# What a nanobody needs to bind a DUF6471 domain

The target is a DUF6471 domain-containing protein from Alphaproteobacteria, possibly shown here as just one domain. The binder is a nanobody, a single antibody domain that usually grips its target through three loops: CDR1, CDR2 and CDR3. All structures here are computed models, and whether a mutation strengthens, weakens or preserves binding was likewise judged by computation, not by experiment.

Target sequence: MPERTDWEEKAKGILRSEMARHSVTYAQLVEKLAKKGIEDNERNLRNKVSRGKFTAGFLLQCLSALGCTSLQLE

Starting nanobody: QVQLQESGGGLVQAGGSLRLSCAASERLSRILLMGWFRQAPGREREFLAQIFLSVNRTYYAESVKDRTTISRDNAKNTVYLEMNNLNADDTGIYFCAADDLDSDGDFGDFDYWGQGTQVTVSS

Backbone model:
Amino acid sequence: MPERTDWEEKAKGILRSEMARHSVTYAQLVEKLAKKGIEDNERNLRNKVSRGKFTAGFLLQCLSALGCTSLQLE
Amino acid sequence: QVQLQESGGGLVQAGGSLRLSCAASERLSRILLMGWFRQAPGREREFLAQIFLSVNRTYYAESVKDRTTISRDNAKNTVYLEMNNLNADDTGIYFCAADDLDSDGDFGDFDYWGQGTQVTVSS
């Protein structure tokens, strides 16, 4: 439980930090994902990000849509 | 709920430096970002610096970036603001602010604020 929680917090923090860095709201991220052929809606996207239990594939889709080219984990 | 407590304010000589501390009631790993603001009497609150704690990235207001550093100490759950070459225009109340990971707001919305610490720059 603690190990899963810490990593989920990290994953959520990475995604939210990149959204904030690029000044991208959840509504705008939905639009960016749609341009890449990935359908979602603001409510579902917000819920997935909030829970931090999204897949690695989903994380990569979002980071790619935001223009993120590198991650620093420490 | 994140509680924030600033310290390190007071009277500083012009040309001097300040180092403010902001202690958080939560581990920094549970906080999305922390920032520093200041407010002079009769003026609007001014952004100074922020740090995204999950990715350790910092951002500074253009007006102060050449003399300002934001940093962190995870063991103490504390974020610091250092500012050099102080002048009278730096006088004001300095606030620490935070947005935790569970916030529902859009980016840059600081939901938690400290009470502020007074910094007064004298000649």
């Amino acid at each position: 439980m603690p190990e899963r929680t810490d990593w989920e917090e990290k994953a959520k923090g990475i995604l939210r930090s990149e959204m904030a860095r690029h000044s991208v709201t959840y509504a705008q991220l939905v639009e960016k994902l749609a341009k890449k052929g990935i359908e979602d809606n603001e409510r579902n996207l917000r819920n997935k990000v909030s829970r931090g239990k999204f897949t690695a594939g989903f994380l990569l889709q979002c980071l790619s849509a935001l223009g993120c080219t590198s991650l620093q984990l420490e | 709920q994140v509680q924030l407590q600033e310290s390190g304010g007071g009277l500083v000589q012009a040309g001097g430096s300040l180092r403010l501390s902001c202690a958080a009631s939560e581990r920094l790993s549970r906080i999305l970002l922390m920032g520093w603001f200041r407010q002079a009497p009769g003026r609007e609150r001014e952004f100074l610096a922020q740090i995204f704690l999950s990715v350790n990235r910092t951002y500074y207001a253009e007006s102060v970036k050449d003399r300002t550093t934001i940093s962190r100490d995870n063991a103490k759950n504390t974020v610091y603001l250092e500012m050099n070459n102080l002048n009278a225009d730096d006088t004001g109340i300095y606030f620490c602010a935070a947005d935790d990971l569970d916030s529902d707001g859009d980016f840059g919305d600081f939901d938690y604020w400290g009470q502020g610490t007074q910094v007064t720059v004298s000649s």

Residues are numbered sequentially along each chain, not by an antibody scheme.

The modelled site on the target is mostly helical. Acidic E9, E18 and E42 sit among basic K10, K12, R16, R21 and R46, with small G13, S17 and A20 between them. Nearby loops add R4, S23, V24, T25, Q72 and E74. The starting nanobody cannot be placed reliably on this surface, so it is the first parent sequence but offers no trustworthy contacts.

## 1. S54T and D106Y

Problem: S54T adds a methyl group in CDR2, and D106Y swaps an acid for a large aromatic in CDR3. What's the verdict on S54T with D106Y?

Solution: Unfavourable, with weaker binding predicted. The parent sequence stays. Neither version has a dependable pose, so contacts cannot explain the result. Losing the negative charge of D106 may matter on a target rich in basic residues, but the mutations were not separated.

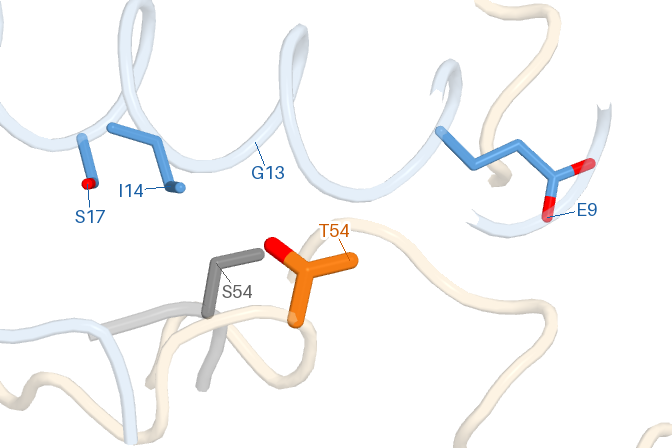
Close-up of S54T near target residues E9, G13, I14 and S17, with the old side chain gray, the new one orange and the target blue. In every panel, a dashed line is a polar contact in that particular model; a bond that most other predictions lack is treated as absent in the text.

## 2. L32I and V55R

Problem: L32I reshapes a greasy CDR1 side chain, while V55R puts a long, positive one in CDR2. Can you tell me whether the pair improves or worsens predicted binding to the target?

Solution: It worsens it, according to the model, and the variant is dropped. The pose is again unreliable before and after. One plausible reason is that V55R brings positive charge to a surface with many lysines and arginines; L32I changes much less chemically, though its share is unknown.

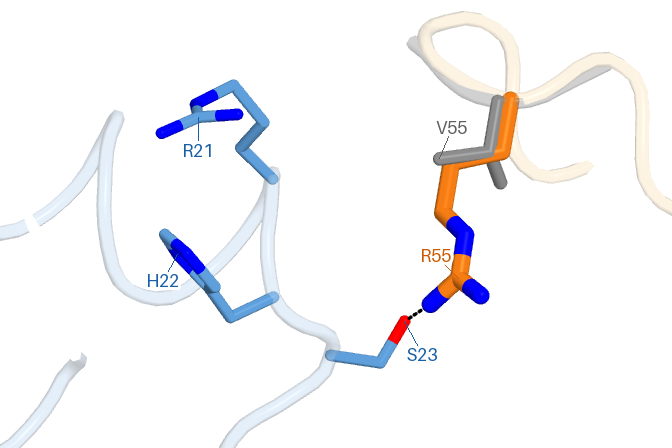
V55R beside target residues R21, H22 and S23, with the old binder laid onto the new pose.

## 3. D106M and F107L

Problem: Two neighbours in CDR3 change together. D106M replaces an acid with a flexible, nonpolar side chain, and F107L trades an aromatic ring for a smaller aliphatic group. Classify the effect on predicted interface affinity: enhancing, neutral, or detrimental?

Solution: Neutral, as far as the prediction can tell. The parent sequence is kept. With no trustworthy placement for either version, the contacts cannot say whether both mutations are harmless or their effects cancel.

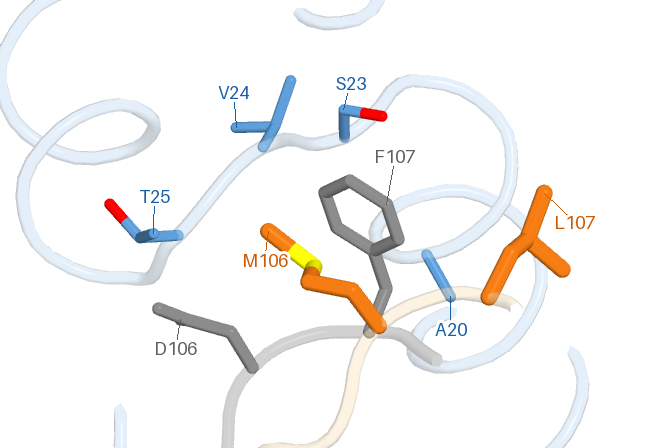
F107L and D106M near target residues A20, S23, V24 and T25, with the old binder laid onto the new pose.

## 4. M34I

Problem: M34 lies at the end of CDR1. M34I exchanges one nonpolar side chain for another, branched one. Is predicted binding to the target preserved, improved, or reduced following M34I?

Solution: Preserved, by prediction, so the parent sequence does not change. The parent's pose is uncertain, and in the variant I34 makes no lasting contact with the target. A similar side chain away from the interface would be expected to change little.

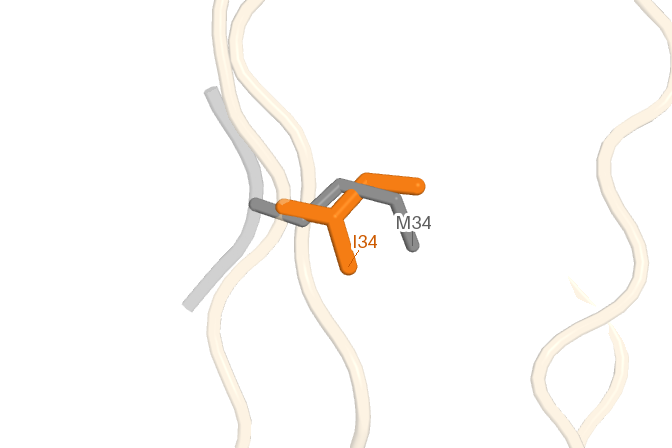
Close-up of M34I, with no target residue close enough to be drawn.

## 5. R30L and D102P

Problem: R30L removes a positive charge from CDR1. D102P removes a negative one from CDR3 and adds proline, which stiffens the backbone. Is this binder improved by the pair?

Solution: It appears not; binding is predicted to worsen, and the variant is set aside. No reliable contacts exist to compare. Stiffening CDR3 with proline could be the cause, but R30L came with it and the two cannot be told apart here.

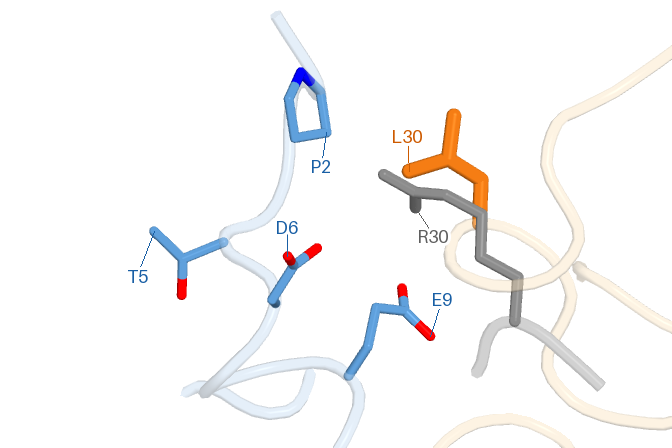
Close-up of R30L near target residues P2, T5, D6 and E9.

## 6. G108L

Problem: G108 sits late in CDR3 and has no side chain. G108L gives it a sizeable nonpolar one. What's the verdict on G108L?

Solution: Favourable: binding is predicted to improve by a large margin. G108L is carried forward as the new parent sequence. Where the old pose was uncertain, L108 now rests against target A20. The likely gain is a greasy surface that glycine cannot offer, though this one contact may not account for the whole jump.

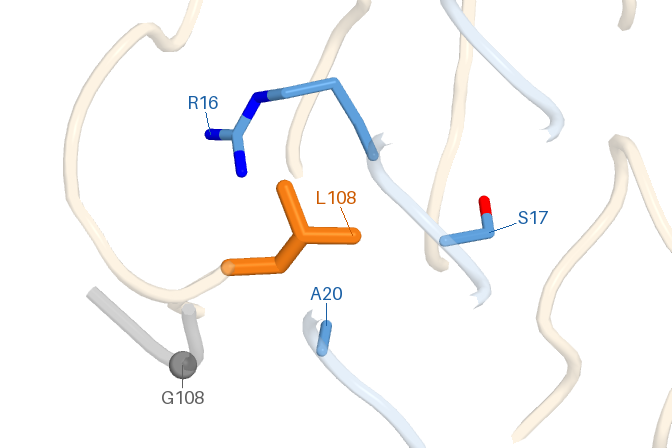
Close-up of G108L near target residues R16, S17 and A20.

## 7. L33N and G105S

Problem: L33N makes a CDR1 position polar, and G105S adds a small hydroxyl side chain in CDR3. Can you tell me whether the pair improves or worsens predicted binding to the target?

Solution: The model says it improves it, plainly, and both mutations join the parent sequence. Neither explains the gain directly. Residue 33 stays out of contact, and residue 105 keeps the same backbone hydrogen bond to target R16. The binder does settle differently: F52 now meets R16, and V55 reaches K10 and G13, while R27 gives up salt bridges with D6 and E9, and R30 leaves E9. Nonpolar contact seems to replace charge pairing, but neither mutation can claim the credit alone.

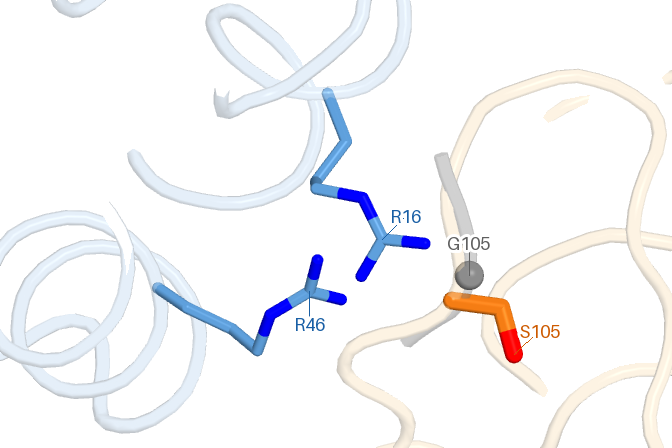
Close-up of G105S near target residues R16 and R46.

## 8. M34I, on the new parent

Problem: M34I returns, now alongside L33N, G105S and G108L. Classify its effect on predicted interface affinity: enhancing, neutral, or detrimental?

Solution: Neutral, on the computed evidence, and the parent sequence stands. Neither M34 nor I34 holds any lasting contact with the target, which fits a position that tolerates similar nonpolar side chains.

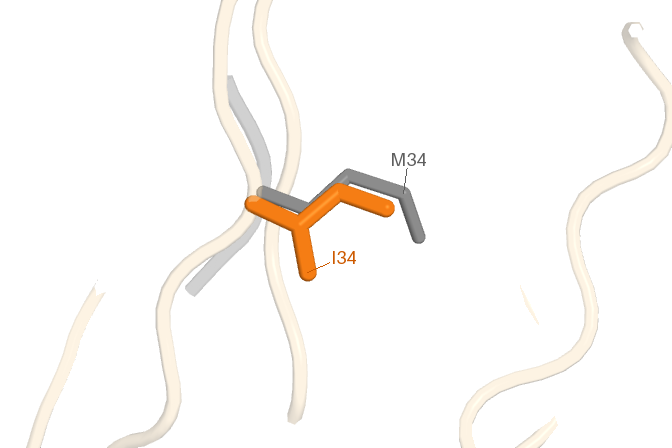
Close-up of M34I in the newer parent, with no target residue close enough to be drawn.

## 9. F52L and L101N

Problem: F52L removes an aromatic ring from CDR2, and L101N makes a nonpolar CDR3 residue polar. Is predicted binding to the target preserved, improved, or reduced following the pair?

Solution: Reduced, and by a large amount in the prediction. The variant is not kept. F52 lies against target R16, S17 and A20; L52 loses A20. N101 retains L101's backbone hydrogen bonds to R4 and K12 and its contact with E9. Elsewhere, Y59 leaves S17 and S103 loses its backbone bond to R16. The smaller side chain at 52 probably fills the surface less well, but L101N may contribute.

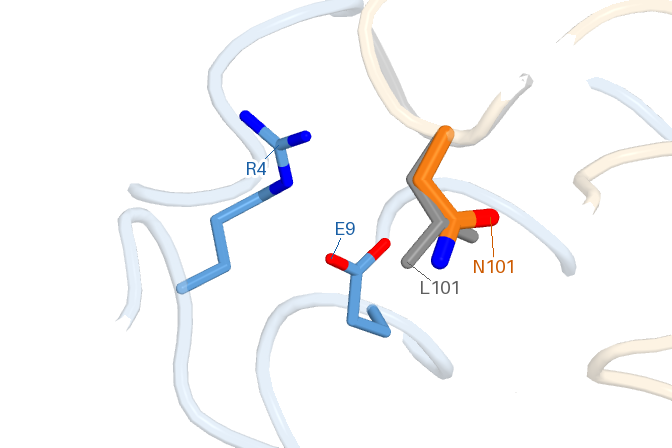
Close-up of L101N near target residues R4 and E9.

## 10. F52W and R57Y

Problem: F52W enlarges the CDR2 aromatic, and R57Y replaces a positive side chain in the same loop with a neutral aromatic. Is this binder improved by the pair?

Solution: It appears not; binding is predicted to be far weaker, and the parent sequence remains. W52 still touches target S17 and A20 but loses R16. The change at 57 is starker: R57's side chain has a salt bridge with E18 and hydrogen bonds to S17 and the backbone of Q72, whereas Y57 has no lasting contact. Losing the positive charge opposite E18 is the likeliest reason, though F52W is not cleared.

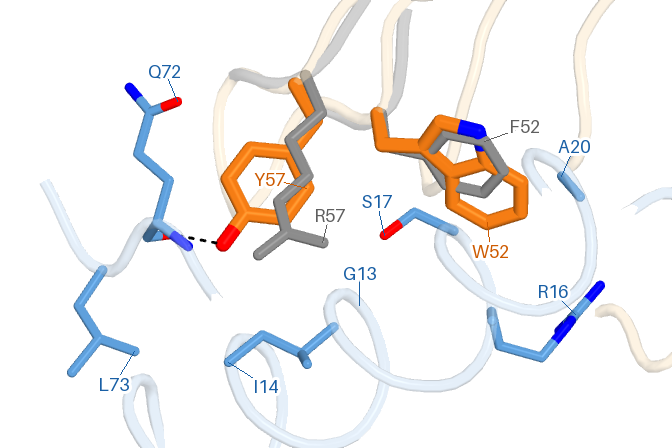
F52W and R57Y near target residues G13, I14, R16, S17, A20, Q72 and L73.

## 11. Y59Q and D106Y

Problem: Y59Q removes an aromatic ring from CDR2. D106Y reappears in CDR3, this time on a parent with a reliable pose. What's the verdict on Y59Q with D106Y?

Solution: Unfavourable, with much weaker binding predicted; nothing is carried forward. Y59 touches target S17 and R21 and hydrogen-bonds to S17's backbone, while Q59 keeps only a bond to R21's backbone. D106 has a salt bridge with R46, and Y106 merely rests on Y26. The binder also moves, and V55 loses K10 and G13. Losing the acid opposite R46 is a plausible cause, but so is losing the ring at 59.

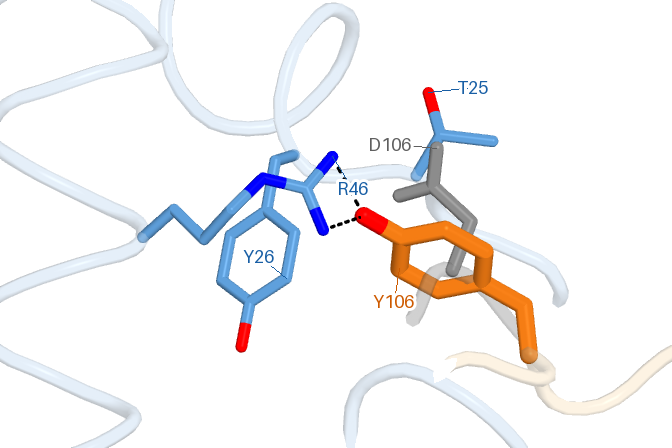
Close-up of D106Y near target residues T25, Y26 and R46.

## 12. S54Y and S105E

Problem: S54Y puts a bulky aromatic in CDR2, and S105E adds a negative charge in CDR3. Can you tell me whether the pair improves or worsens predicted binding to the target?

Solution: It is expected to worsen it, so the parent sequence holds. S54 only grazes target E9, K10 and G13. Y54 presses more firmly on K10, G13 and I14, yet the binder shifts: F52 loses R16, and V55 loses K10 and G13. E105 keeps the backbone bond to R16. Perhaps the large ring displaces its neighbours, though S105E could share the blame.

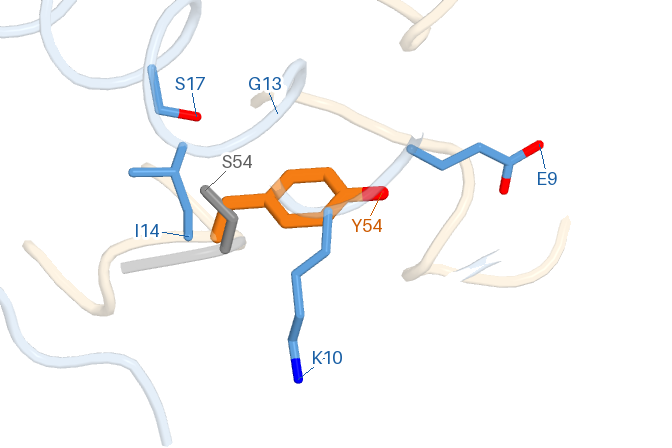
S54Y near target residues E9, K10, G13, I14 and S17, with the old binder laid onto the new pose.

## 13. D104A

Problem: D104A trims an acidic CDR3 side chain to a methyl group. Classify the effect on predicted interface affinity: enhancing, neutral, or detrimental?

Solution: Neutral, by prediction, and the parent sequence is unchanged. Residue 104 keeps its backbone hydrogen bond to target R46 and its contact with that side chain. D106 loses its touch on Y26, with no visible penalty. The acid at 104 seems dispensable because the backbone does the bonding.

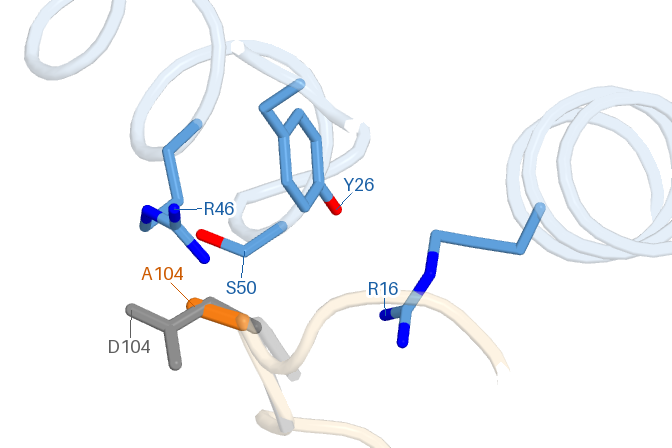
Close-up of D104A near target residues R16, Y26, R46 and S50.

## 14. D99N

Problem: D99N neutralises an acid at the start of CDR3 while nearly keeping its size. Is predicted binding to the target preserved, improved, or reduced following D99N?

Solution: Preserved, as modelled, so D99N is not adopted. D99 has only a glancing contact with target R16, and N99 has none that lasts. So weak a contact probably contributes little.

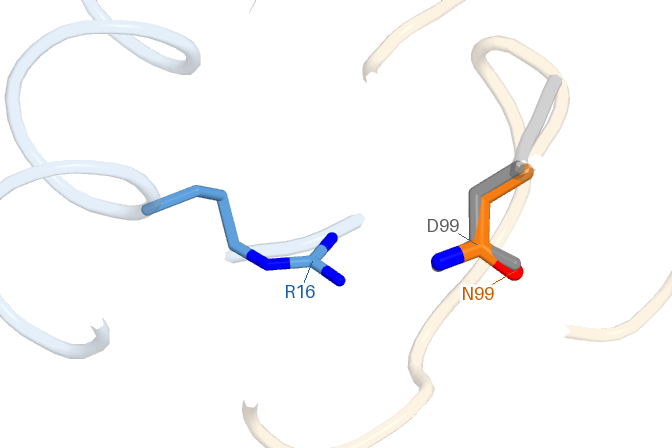
Close-up of D99N near target residue R16.

## 15. D99N and D109E

Problem: D99N is tried again, now with D109E, which lengthens a CDR3 acid without changing its charge. Is this binder improved by the pair?

Solution: It appears so: binding is predicted to be better, and both mutations enter the parent sequence. Because D99N alone is neutral, D109E seems to matter, either by itself or in combination. Yet neither D109 nor E109 holds the target. The one new contact is R57 against S17, so the contacts leave the gain largely unexplained.

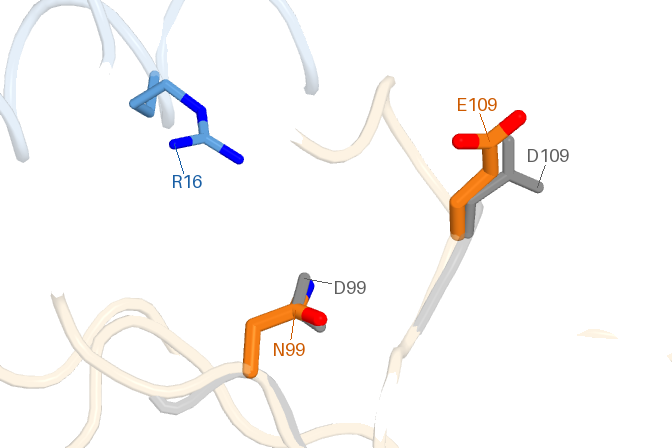
D99N and D109E, with target residue R16 drawn.

## 16. R30S

Problem: R30S replaces a long, positive CDR1 side chain with a small, neutral one. What's the verdict on R30S?

Solution: Neutral. Binding is predicted to be unchanged, and the parent sequence stays. Neither R30 nor S30 makes a lasting contact with the target, so the lost charge apparently had no important partner.

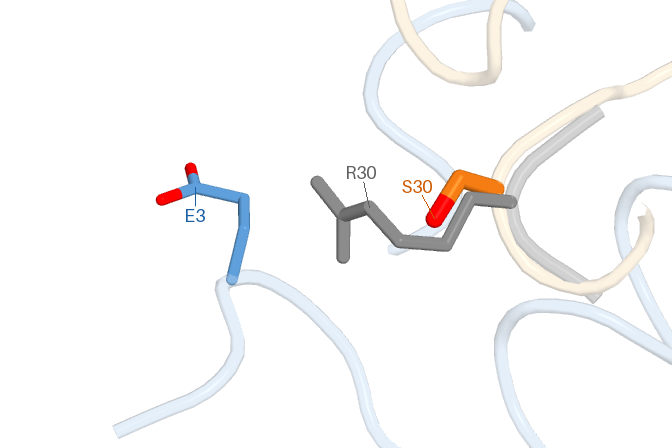
Close-up of R30S near target residue E3.

## The best design

The best design overall is the parent sequence from trial 15, carrying L33N, D99N, G105S, G108L and D109E. It is predicted to bind far better than the starting nanobody, with a confidently modelled interface.

Final nanobody: QVQLQESGGGLVQAGGSLRLSCAASERLSRILNMGWFRQAPGREREFLAQIFLSVNRTYYAESVKDRTTISRDNAKNTVYLEMNNLNADDTGIYFCAANDLDSDSDFLEFDYWGQGTQVTVSS

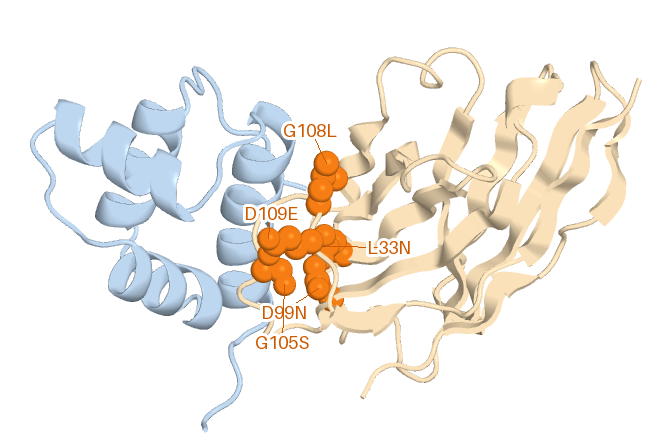
The whole final complex, with the target pale blue, the binder pale orange and the side chains that differ from the start as orange spheres.

## What this target wants from a binder

In CDR2, the predictions favor F52 against target R16, S17 and A20; both leucine and tryptophan there belong to much weaker pairs. They favor a small residue at 54, since threonine and tyrosine both appear in losing pairs, and nonpolar V55 over K10, G13 and I14. R57 should stay positive to meet E18, and Y59 aromatic beside S17 and R21. Each of these lessons rests on paired mutations, so each keeps some doubt.

In CDR3, keep D106 acidic for R46: D106Y sits in two losing pairs, although D106M with F107L looked neutral before a reliable pose existed. D102 forms a salt bridge with R4, which argues against proline there. L101, S103, D104 and S105 bond through their backbones, so loop shape may matter more than side chain; D104A bears this out. F107 lies against A20, S23, V24 and T25. Leucine at 108 is the clearest single gain, even though its contact with A20 is not among the lasting ones in the final model.

M34 and R30 tolerate the single changes tried. Avoid trading away the charges that face E18 and R46, or crowding CDR2 with bulk at 54.